A binder for this site has to cover a long, mostly hydrophobic surface formed by helices, while also accommodating the glutamates, glutamines and polar loop along its margins. The target was a signal transduction histidine kinase dimerisation/phosphoacceptor domain-containing protein from Actinoallomurus iriomotensis, and the binder was an 88-residue minibinder with two helices.

Target sequence: MDDNRHQGQELAPQLVTELSHALRTPLTSILVYAWLLADNPRKNLSAEEVGFATGIHHAGSAILHQIDHILDREARRRHRRPRLRPGTAPA

Starting binder sequence: DSPLLRIIASIRNKTLVAKTHADKFKARLEERIKAIKDAGDSEKNLKAVKDLEDNLSKLLAAMEGIEKNLTILEEFKQKEIAIIKANA

In silico complex, binder last:
């Protein structure tokens, strides 16, 4: 309870940043596989199937833009404070 | 209300759009696998379509990862809002 009152305010931008980076990992997978499917190098997908893959890639790119928007927001709020916790921060 | 919650909702909606496309794609690949088997077509053709379906399954798993992380982020923000309201 007491820790959340003060450290919650201090930790919220750091946690948002960490979770936003964690979103990028599965998103990277989505973009890679969707791009490979939409590229259709073996020409073994129909136009409809390429359309589905293209739609996935388009949605994934839009998601990436939104995640980068979160990260940019949090970076501006924290610009006066250097990063106190590297990626190996405590569990 | 919150800009972060609005962004989370936007990401969730886009993830749903991507999942809808992926589900339709998977249904079409499963139809094709059945047609290949019924026609007695080559194992090379069957493996090629099964490899595509496998890539699609990895895509769907990645979407589950996004949804899980969005839930954590949303719960965190809702707790922060509740604390602020309690202290106001």

All structures and changes in binding described here were computed, and none was confirmed by measurement. Every substitution was made in the binder, on the best design so far.

## Position 55

Changing asparagine 55 to aspartate left computed binding about the same. Asn55, on the second helix, had rested against the target's Tyr33, which the similarly sized aspartate only grazed. That contact apparently mattered little, and the starting design was retained.

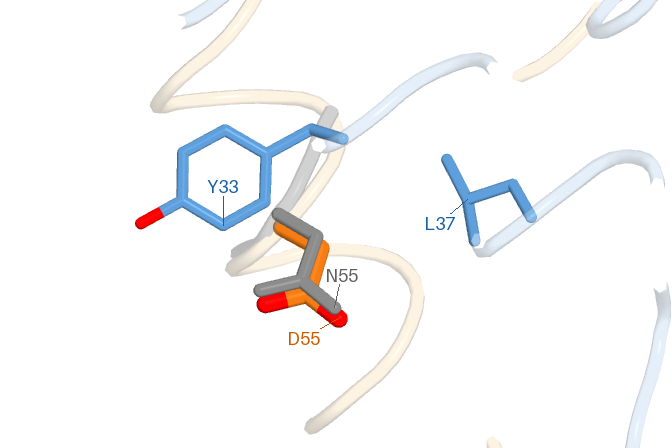
Asparagine 55 to aspartate beside the target's Tyr33 and Leu37, with the old side chain gray, the new one orange and target residues blue. Throughout, dashed lines are the polar contacts of just the one model drawn; the text goes by what most predictions agree on, which may be fewer bonds.

## Position 32

With arginine 32 to tyrosine, computed binding went down sharply. Arg32, on the first helix, had formed a salt bridge with the target's Glu49 and a hydrogen bond to the backbone of its Asn44. The variant could not be placed reliably on the target, plausibly because tyrosine lacks the charge and flexible reach to serve both partners.

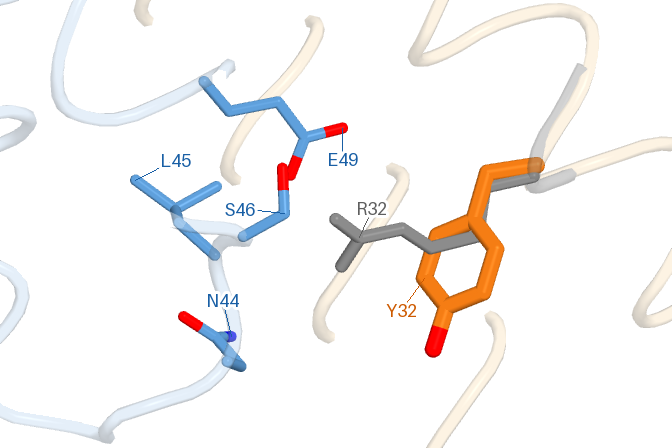
Arginine 32 to tyrosine, overlaid on the earlier pose, near the target's Asn44 and Glu49.

## Positions 25 and 52

Phenylalanine 25 to tyrosine, together with leucine 52 to tyrosine, sent computed binding far down. Phe25 had nestled among the target's Leu37, Leu45, Glu49, Phe52 and Ala53, and the binder's Leu52 had also touched Leu45. No dependable binding arrangement emerged. Extra bulk and hydroxyls may have fitted poorly in this largely nonpolar patch, though either substitution could have been responsible.

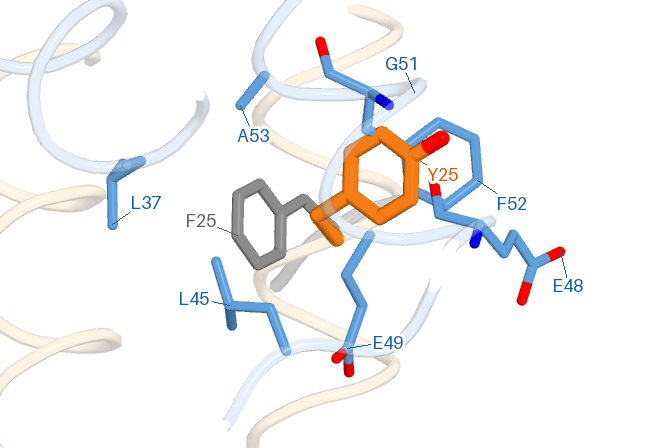
Phenylalanine 25 to tyrosine, superimposed on the earlier pose, among the target's Leu37, Leu45, Glu49 and Phe52.

## Positions 28 and 58

Computed binding went down steeply with arginine 28 to glutamine and lysine 58 to alanine. Arg28 had made a salt bridge to the target's Glu48 and lain against Glu49, whereas glutamine offered only a hydrogen bond to Glu48. Ala58 still touched the target's Tyr33, as the lysine had. Two positive charges disappeared together, so their effects could not be separated.

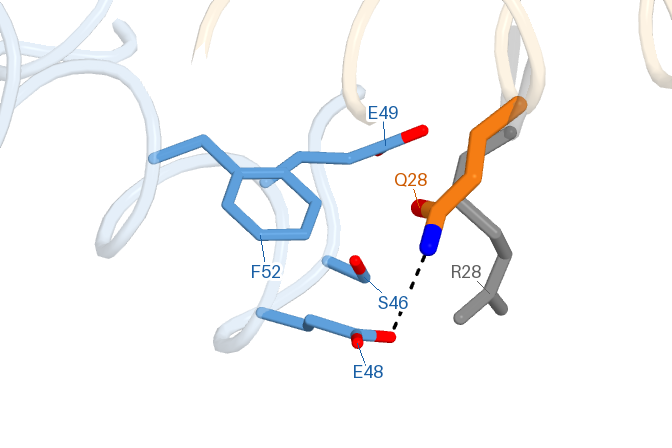
Arginine 28 to glutamine near the target's Glu48, Glu49 and Phe52.

## Position 7

Isoleucine 7 to threonine made little difference to computed binding. The smaller, more polar side chain stayed against the target's Gln66 and Ile70 but lost His69, while the binder's Leu52 picked up the target's Leu37. This end of the first helix seemed tolerant, and isoleucine stayed.

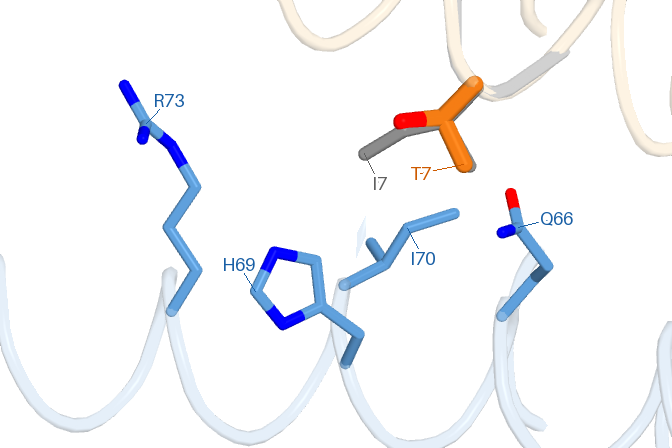
Isoleucine 7 to threonine beside the target's Gln66, His69 and Ile70.

## Positions 24, 25 and 59

The next variant combined lysine 24 to arginine, phenylalanine 25 to tyrosine and leucine 59 to glutamate, and computed binding went down heavily. Lys24 had leaned on the target's Phe52, Phe25 had occupied the neighbouring patch, and Leu59 had met the target's Ile30, Tyr33, Ala34 and Ile56. The model found no convincing complex. Burying a carboxylate among nonpolar groups is costly, making Glu59 a suspect, but Tyr25 had now appeared in two large losses.

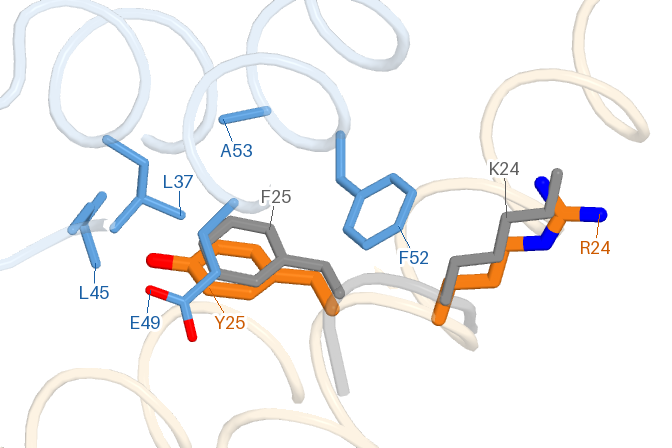
Phenylalanine 25 to tyrosine and lysine 24 to arginine near the target's Leu37, Leu45 and Phe52.

## Positions 59, 70 and 84

When leucine 59 to methionine, leucine 70 to phenylalanine and isoleucine 84 to leucine were combined, computed binding went down. Met59 kept the target's Ile30, Ala34 and Ile56 but lost Tyr33. Phe70 gave up the leucine's contact with the target's Leu23, and Leu84 lost a faint touch on its Gln9. Although every residue remained hydrophobic, the new shapes probably fitted less well as a set.

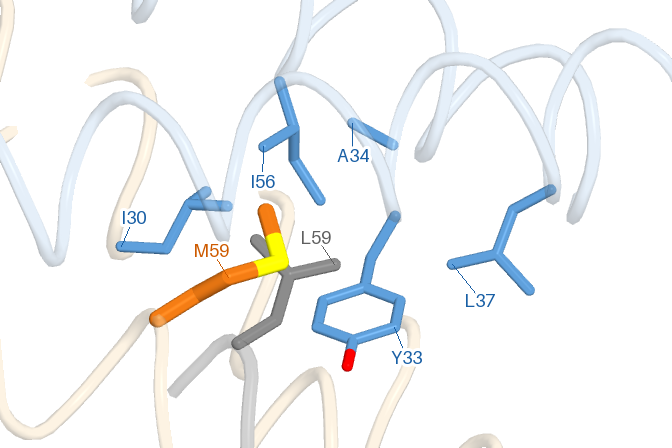
Leucine 59 to methionine among the target's Ile30, Tyr33, Ala34 and Ile56.

## Positions 21 and 55

Pairing histidine 21 to asparagine with asparagine 55 to aspartate made computed binding go up. Asn21 lay against the target's Phe52, Gly55 and Ile56, just as histidine had, while Asp55 had no stable partner. Since Asp55 alone had been neutral, the gain probably came from Asn21 or from the pairing. A smaller side chain may sit more comfortably over the glycine, but the contacts did not show why. Both substitutions were carried forward.

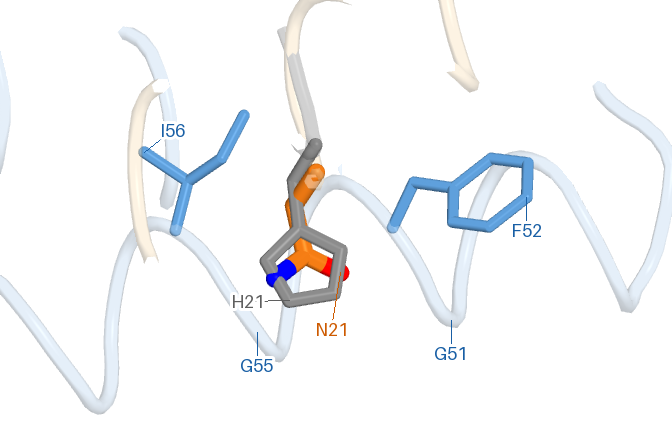
Histidine 21 to asparagine facing the target's Phe52, Gly55 and Ile56.

## Position 52

Leucine 52 to phenylalanine drove computed binding a long way down. The ring touched the target's Leu37 instead of Leu45. Farther along the second helix, Ala62 and Ile66 lost the target's Pro26, and Ile66 exchanged the target's Ile30 for Leu23. The bulkier residue may have disturbed the seating of the helix, which would also fit the earlier loss involving tyrosine here.

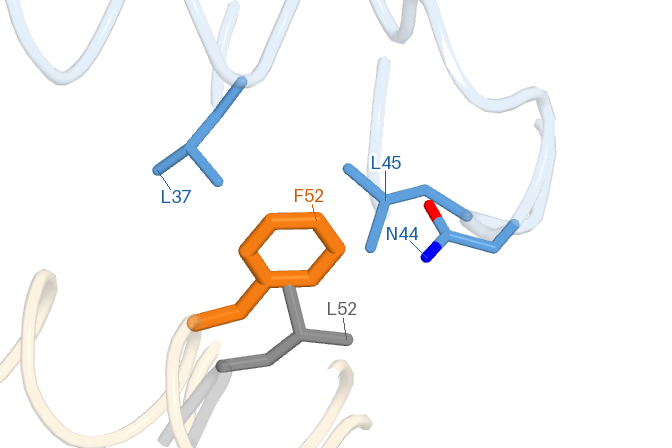
Leucine 52 to phenylalanine near the target's Leu37, Asn44 and Leu45.

## Position 80

Computed binding held roughly level after glutamate 80 to glutamine. Glu80, late in the second helix, had lain close to the like-charged Glu10 of the target, whereas glutamine only brushed its Gln9 and Ala12. Any relief of repulsion at this edge was apparently too small to matter, and the substitution was not kept.

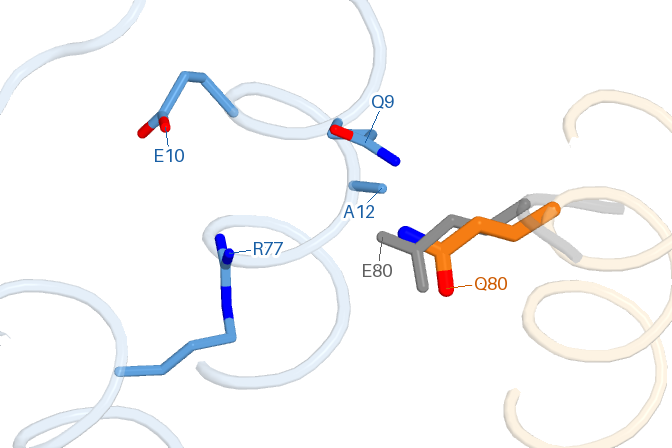
Glutamate 80 to glutamine near the target's Gln9, Glu10 and Ala12.

## Positions 10, 17 and 25

With serine 10 to tyrosine, valine 17 to tryptophan and phenylalanine 25 to arginine, computed binding went down. Tyr10 made fuller contact with the target's Gln66, but Trp17 only skimmed Ala59, where valine had been seated. Arg25 kept much of the ring's packing and hydrogen-bonded to the backbone of the target's Glu49. The binder shifted, and its Ile7 and Ile11 lost Gln66. Added bulk along the first helix may have displaced it, though no single substitution could be blamed.

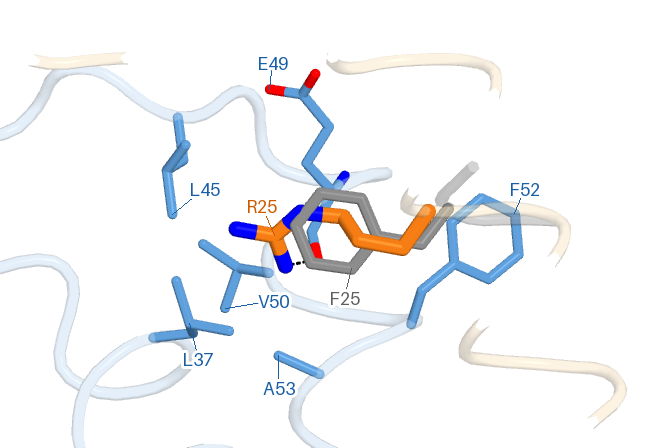
Phenylalanine 25 to arginine among the target's Leu37, Leu45, Glu49 and Phe52.

## Positions 61 and 68

Alanine 61 to isoleucine and lysine 68 to alanine left computed binding essentially unchanged. Neither second-helix position held a steady contact with the target before or after, which probably explains the indifference. The pair was not carried forward.

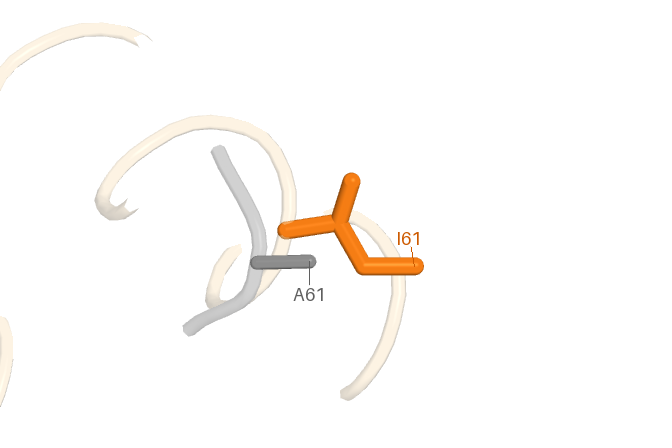
Alanine 61 to isoleucine, with no target residue close enough to be drawn.

## Position 28

After arginine 28 to alanine, computed binding stayed about where it was. Alanine still touched the target's Glu49 but gave up the salt bridge to Glu48, so that bridge appeared dispensable in this design. The earlier loss with Gln28 and Ala58 may therefore have reflected the removal of Lys58, glutamine itself, or the combination. Arg28 remained in the best design so far.

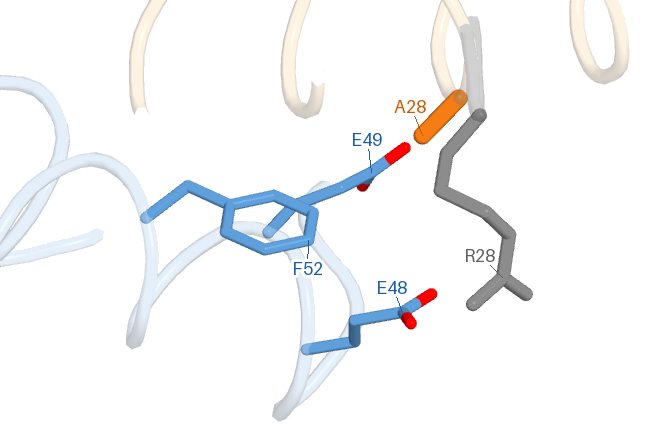
Arginine 28 to alanine near the target's Glu48, Glu49 and Phe52.

## Positions 32, 66 and 73

Arginine 32 to glutamate, isoleucine 66 to alanine and leucine 73 to valine together brought computed binding down sharply. No reliable placement was found. Glu32 would put a negative charge where arginine had paired with the target's Glu49. The other substitutions shortened side chains that had covered the target's Pro26, Leu27 and Ile30 (from Ile66) and Val16 and Leu19 (from Leu73). Repulsion and lost packing could both have contributed.

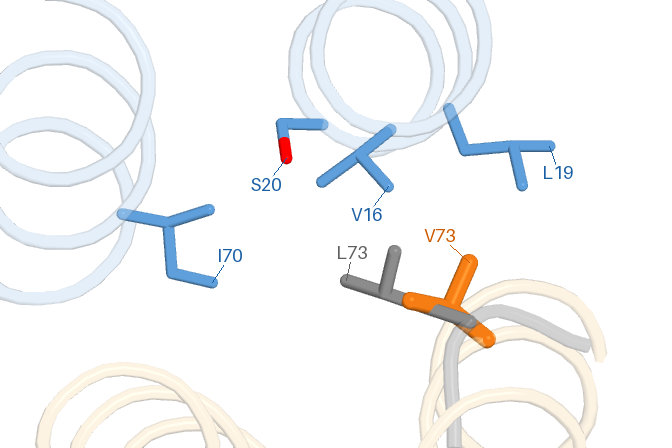
Leucine 73 to valine, overlaid on the earlier pose, near the target's Val16 and Leu19.

## Position 87

Asparagine 87 to arginine had no appreciable effect on computed binding. At the tail of the second helix, neither side chain engaged the target consistently, so the added charge seemed to have no partner. Asparagine was retained.

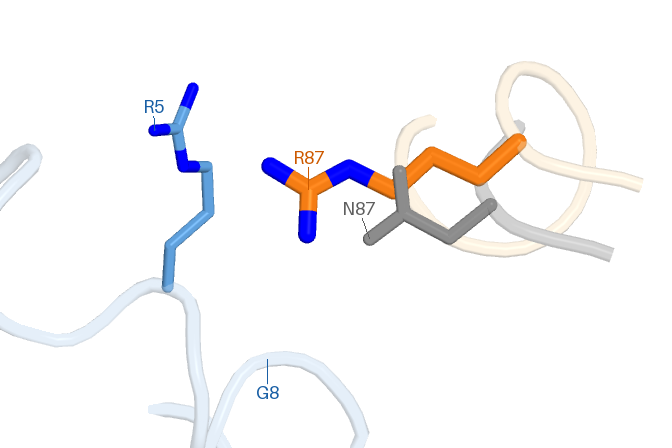
Asparagine 87 to arginine near the target's Arg5 and Gly8.

## Position 32

Computed binding went far down with arginine 32 to glutamine. The variant had no trustworthy fit to the target. Glutamine can donate hydrogen bonds, but it is shorter and uncharged, and could not reproduce the salt bridge to the target's Glu49. Together with the tyrosine result, this suggested that the position needed arginine's charge and its reach to the backbone of the target's Asn44.

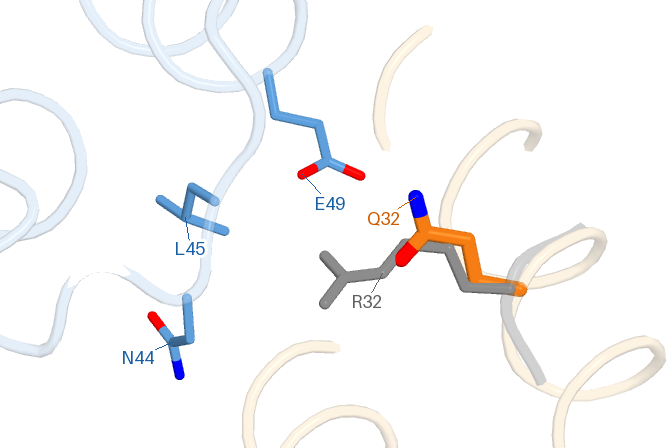
Arginine 32 to glutamine, superimposed on the earlier pose, near the target's Asn44, Leu45 and Glu49.

## Positions 4, 25 and 61

With leucine 4 to proline, phenylalanine 25 to leucine and alanine 61 to isoleucine, computed binding went up. Pro4 touched the target's Leu15, where leucine had touched Ile70. Leu25 kept the target's Glu49 and Phe52 but lost Leu37 and Leu45, and Ile61 had no steady partner.

Elsewhere, Ser10 gained a hydrogen bond to the target's Gln66, while Ile11 left Gln66 for the target's Leu19 and Leu23. The first helix may have settled more favorably, but no substitution could be credited individually. All three entered the best design so far.

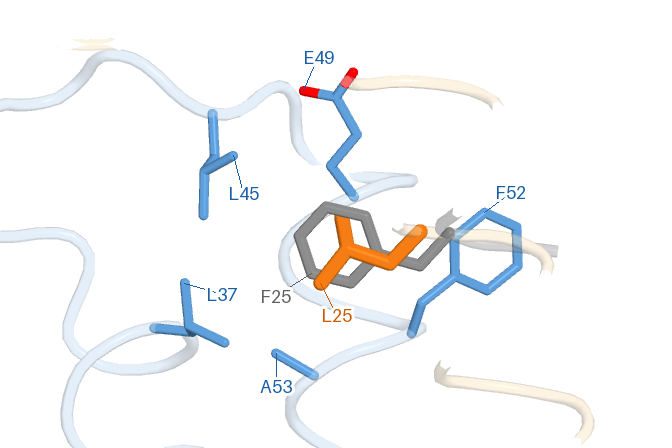
Phenylalanine 25 to leucine near the target's Leu37, Leu45, Glu49 and Phe52.

## Position 15

Threonine 15 to leucine sent computed binding up. Threonine had scarcely reached the target's Ile63, whereas the longer, nonpolar leucine rested against it. The binder also shifted, bringing Pro4 and Ile7 onto the target's Val16 and Ile8 onto its Leu19, at the expense of some earlier contacts nearby. Replacing a hydroxyl with hydrocarbon probably suited this greasy surface, and the substitution was kept.

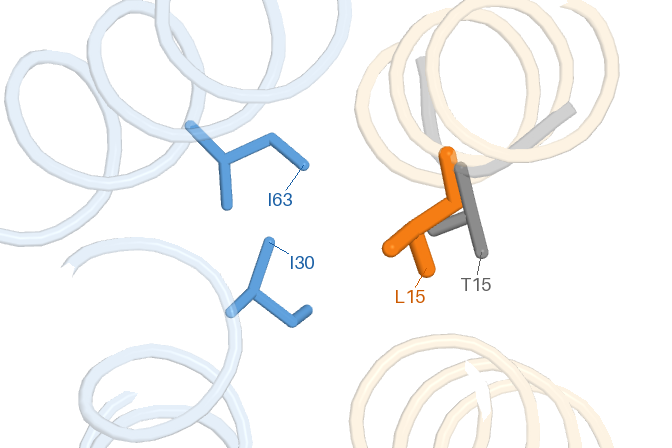
Threonine 15 to leucine beside the target's Ile30 and Ile63.

## Position 14

Lysine 14 to glutamate scarcely moved computed binding. Glutamate preserved the packing against the target's Ala62 and Ile63 but lost the hydrogen bond to Gln66, which the binder's Ile11 also ceased to touch. The side chain's aliphatic stem may have mattered more than its charge. Lysine stayed.

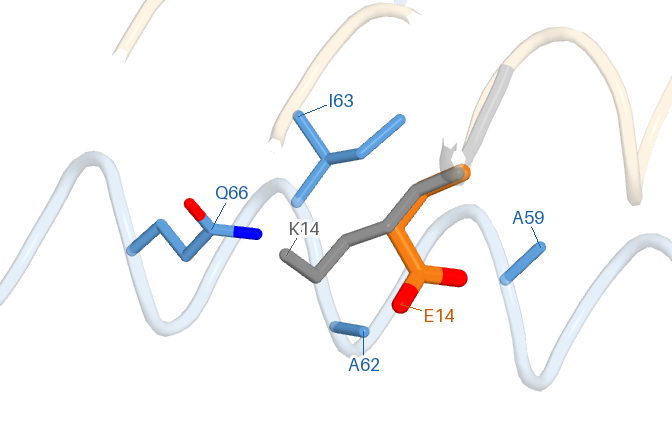
Lysine 14 to glutamate near the target's Ala62, Ile63 and Gln66.

## The resulting design

The best design overall was the variant that introduced Leu15, and it also carried Pro4, Asn21, Leu25, Asp55 and Ile61. Its computed binding was far above that of the start, and its interface was predicted with confidence.

Final binder sequence: DSPPLRIIASIRNKLLVAKTNADKLKARLEERIKAIKDAGDSEKNLKAVKDLEDDLSKLLIAMEGIEKNLTILEEFKQKEIAIIKANA

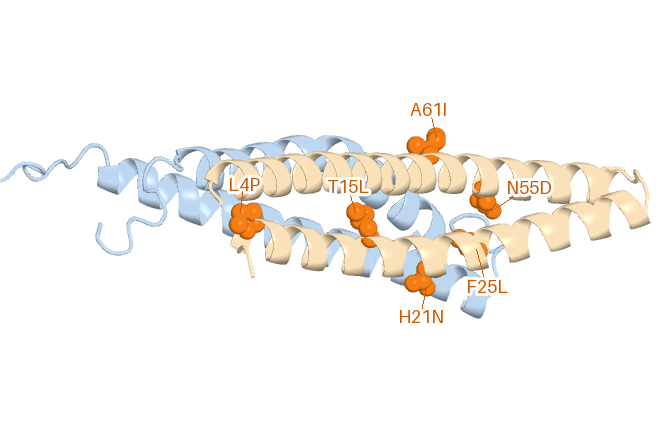
The whole final complex, with the target pale blue, the binder pale orange and side chains that differ from the start shown as orange spheres.

## What this target wants

The predictions favored a long strip of well-fitted nonpolar side chains. On the binder's first helix, Ile11 and Leu15 covered the target's Ile63, while compact Asn21 and Leu25 flanked its Phe52. On the second, Leu59 met the target's Leu37, Ile66 its Ile30, and Ile72, Leu73 and Phe76 the stretch from its Leu15 to Leu23. Leucine at binder position 15 was the clearest single gain, whereas much of the remaining packing was never tested singly.

Among polar contacts, the predictions most clearly favored Arg32, linking the target's Glu49 and Asn44 backbone. In the final model, the binder's Asp51, Asp54 and Asp55 also formed salt bridges with the target's Arg42, although their contribution in that arrangement was not isolated. Binder positions 7, 14, 28, 80 and 87 each tolerated a substitution without a predicted gain.

The predictions argued against replacing Arg32 or putting an aromatic ring at binder position 52. From combined substitutions only, they also cautioned against tyrosine or arginine at 25, removing Lys58, an acid at 59, phenylalanine at 70, and shortening Ile66 and Leu73.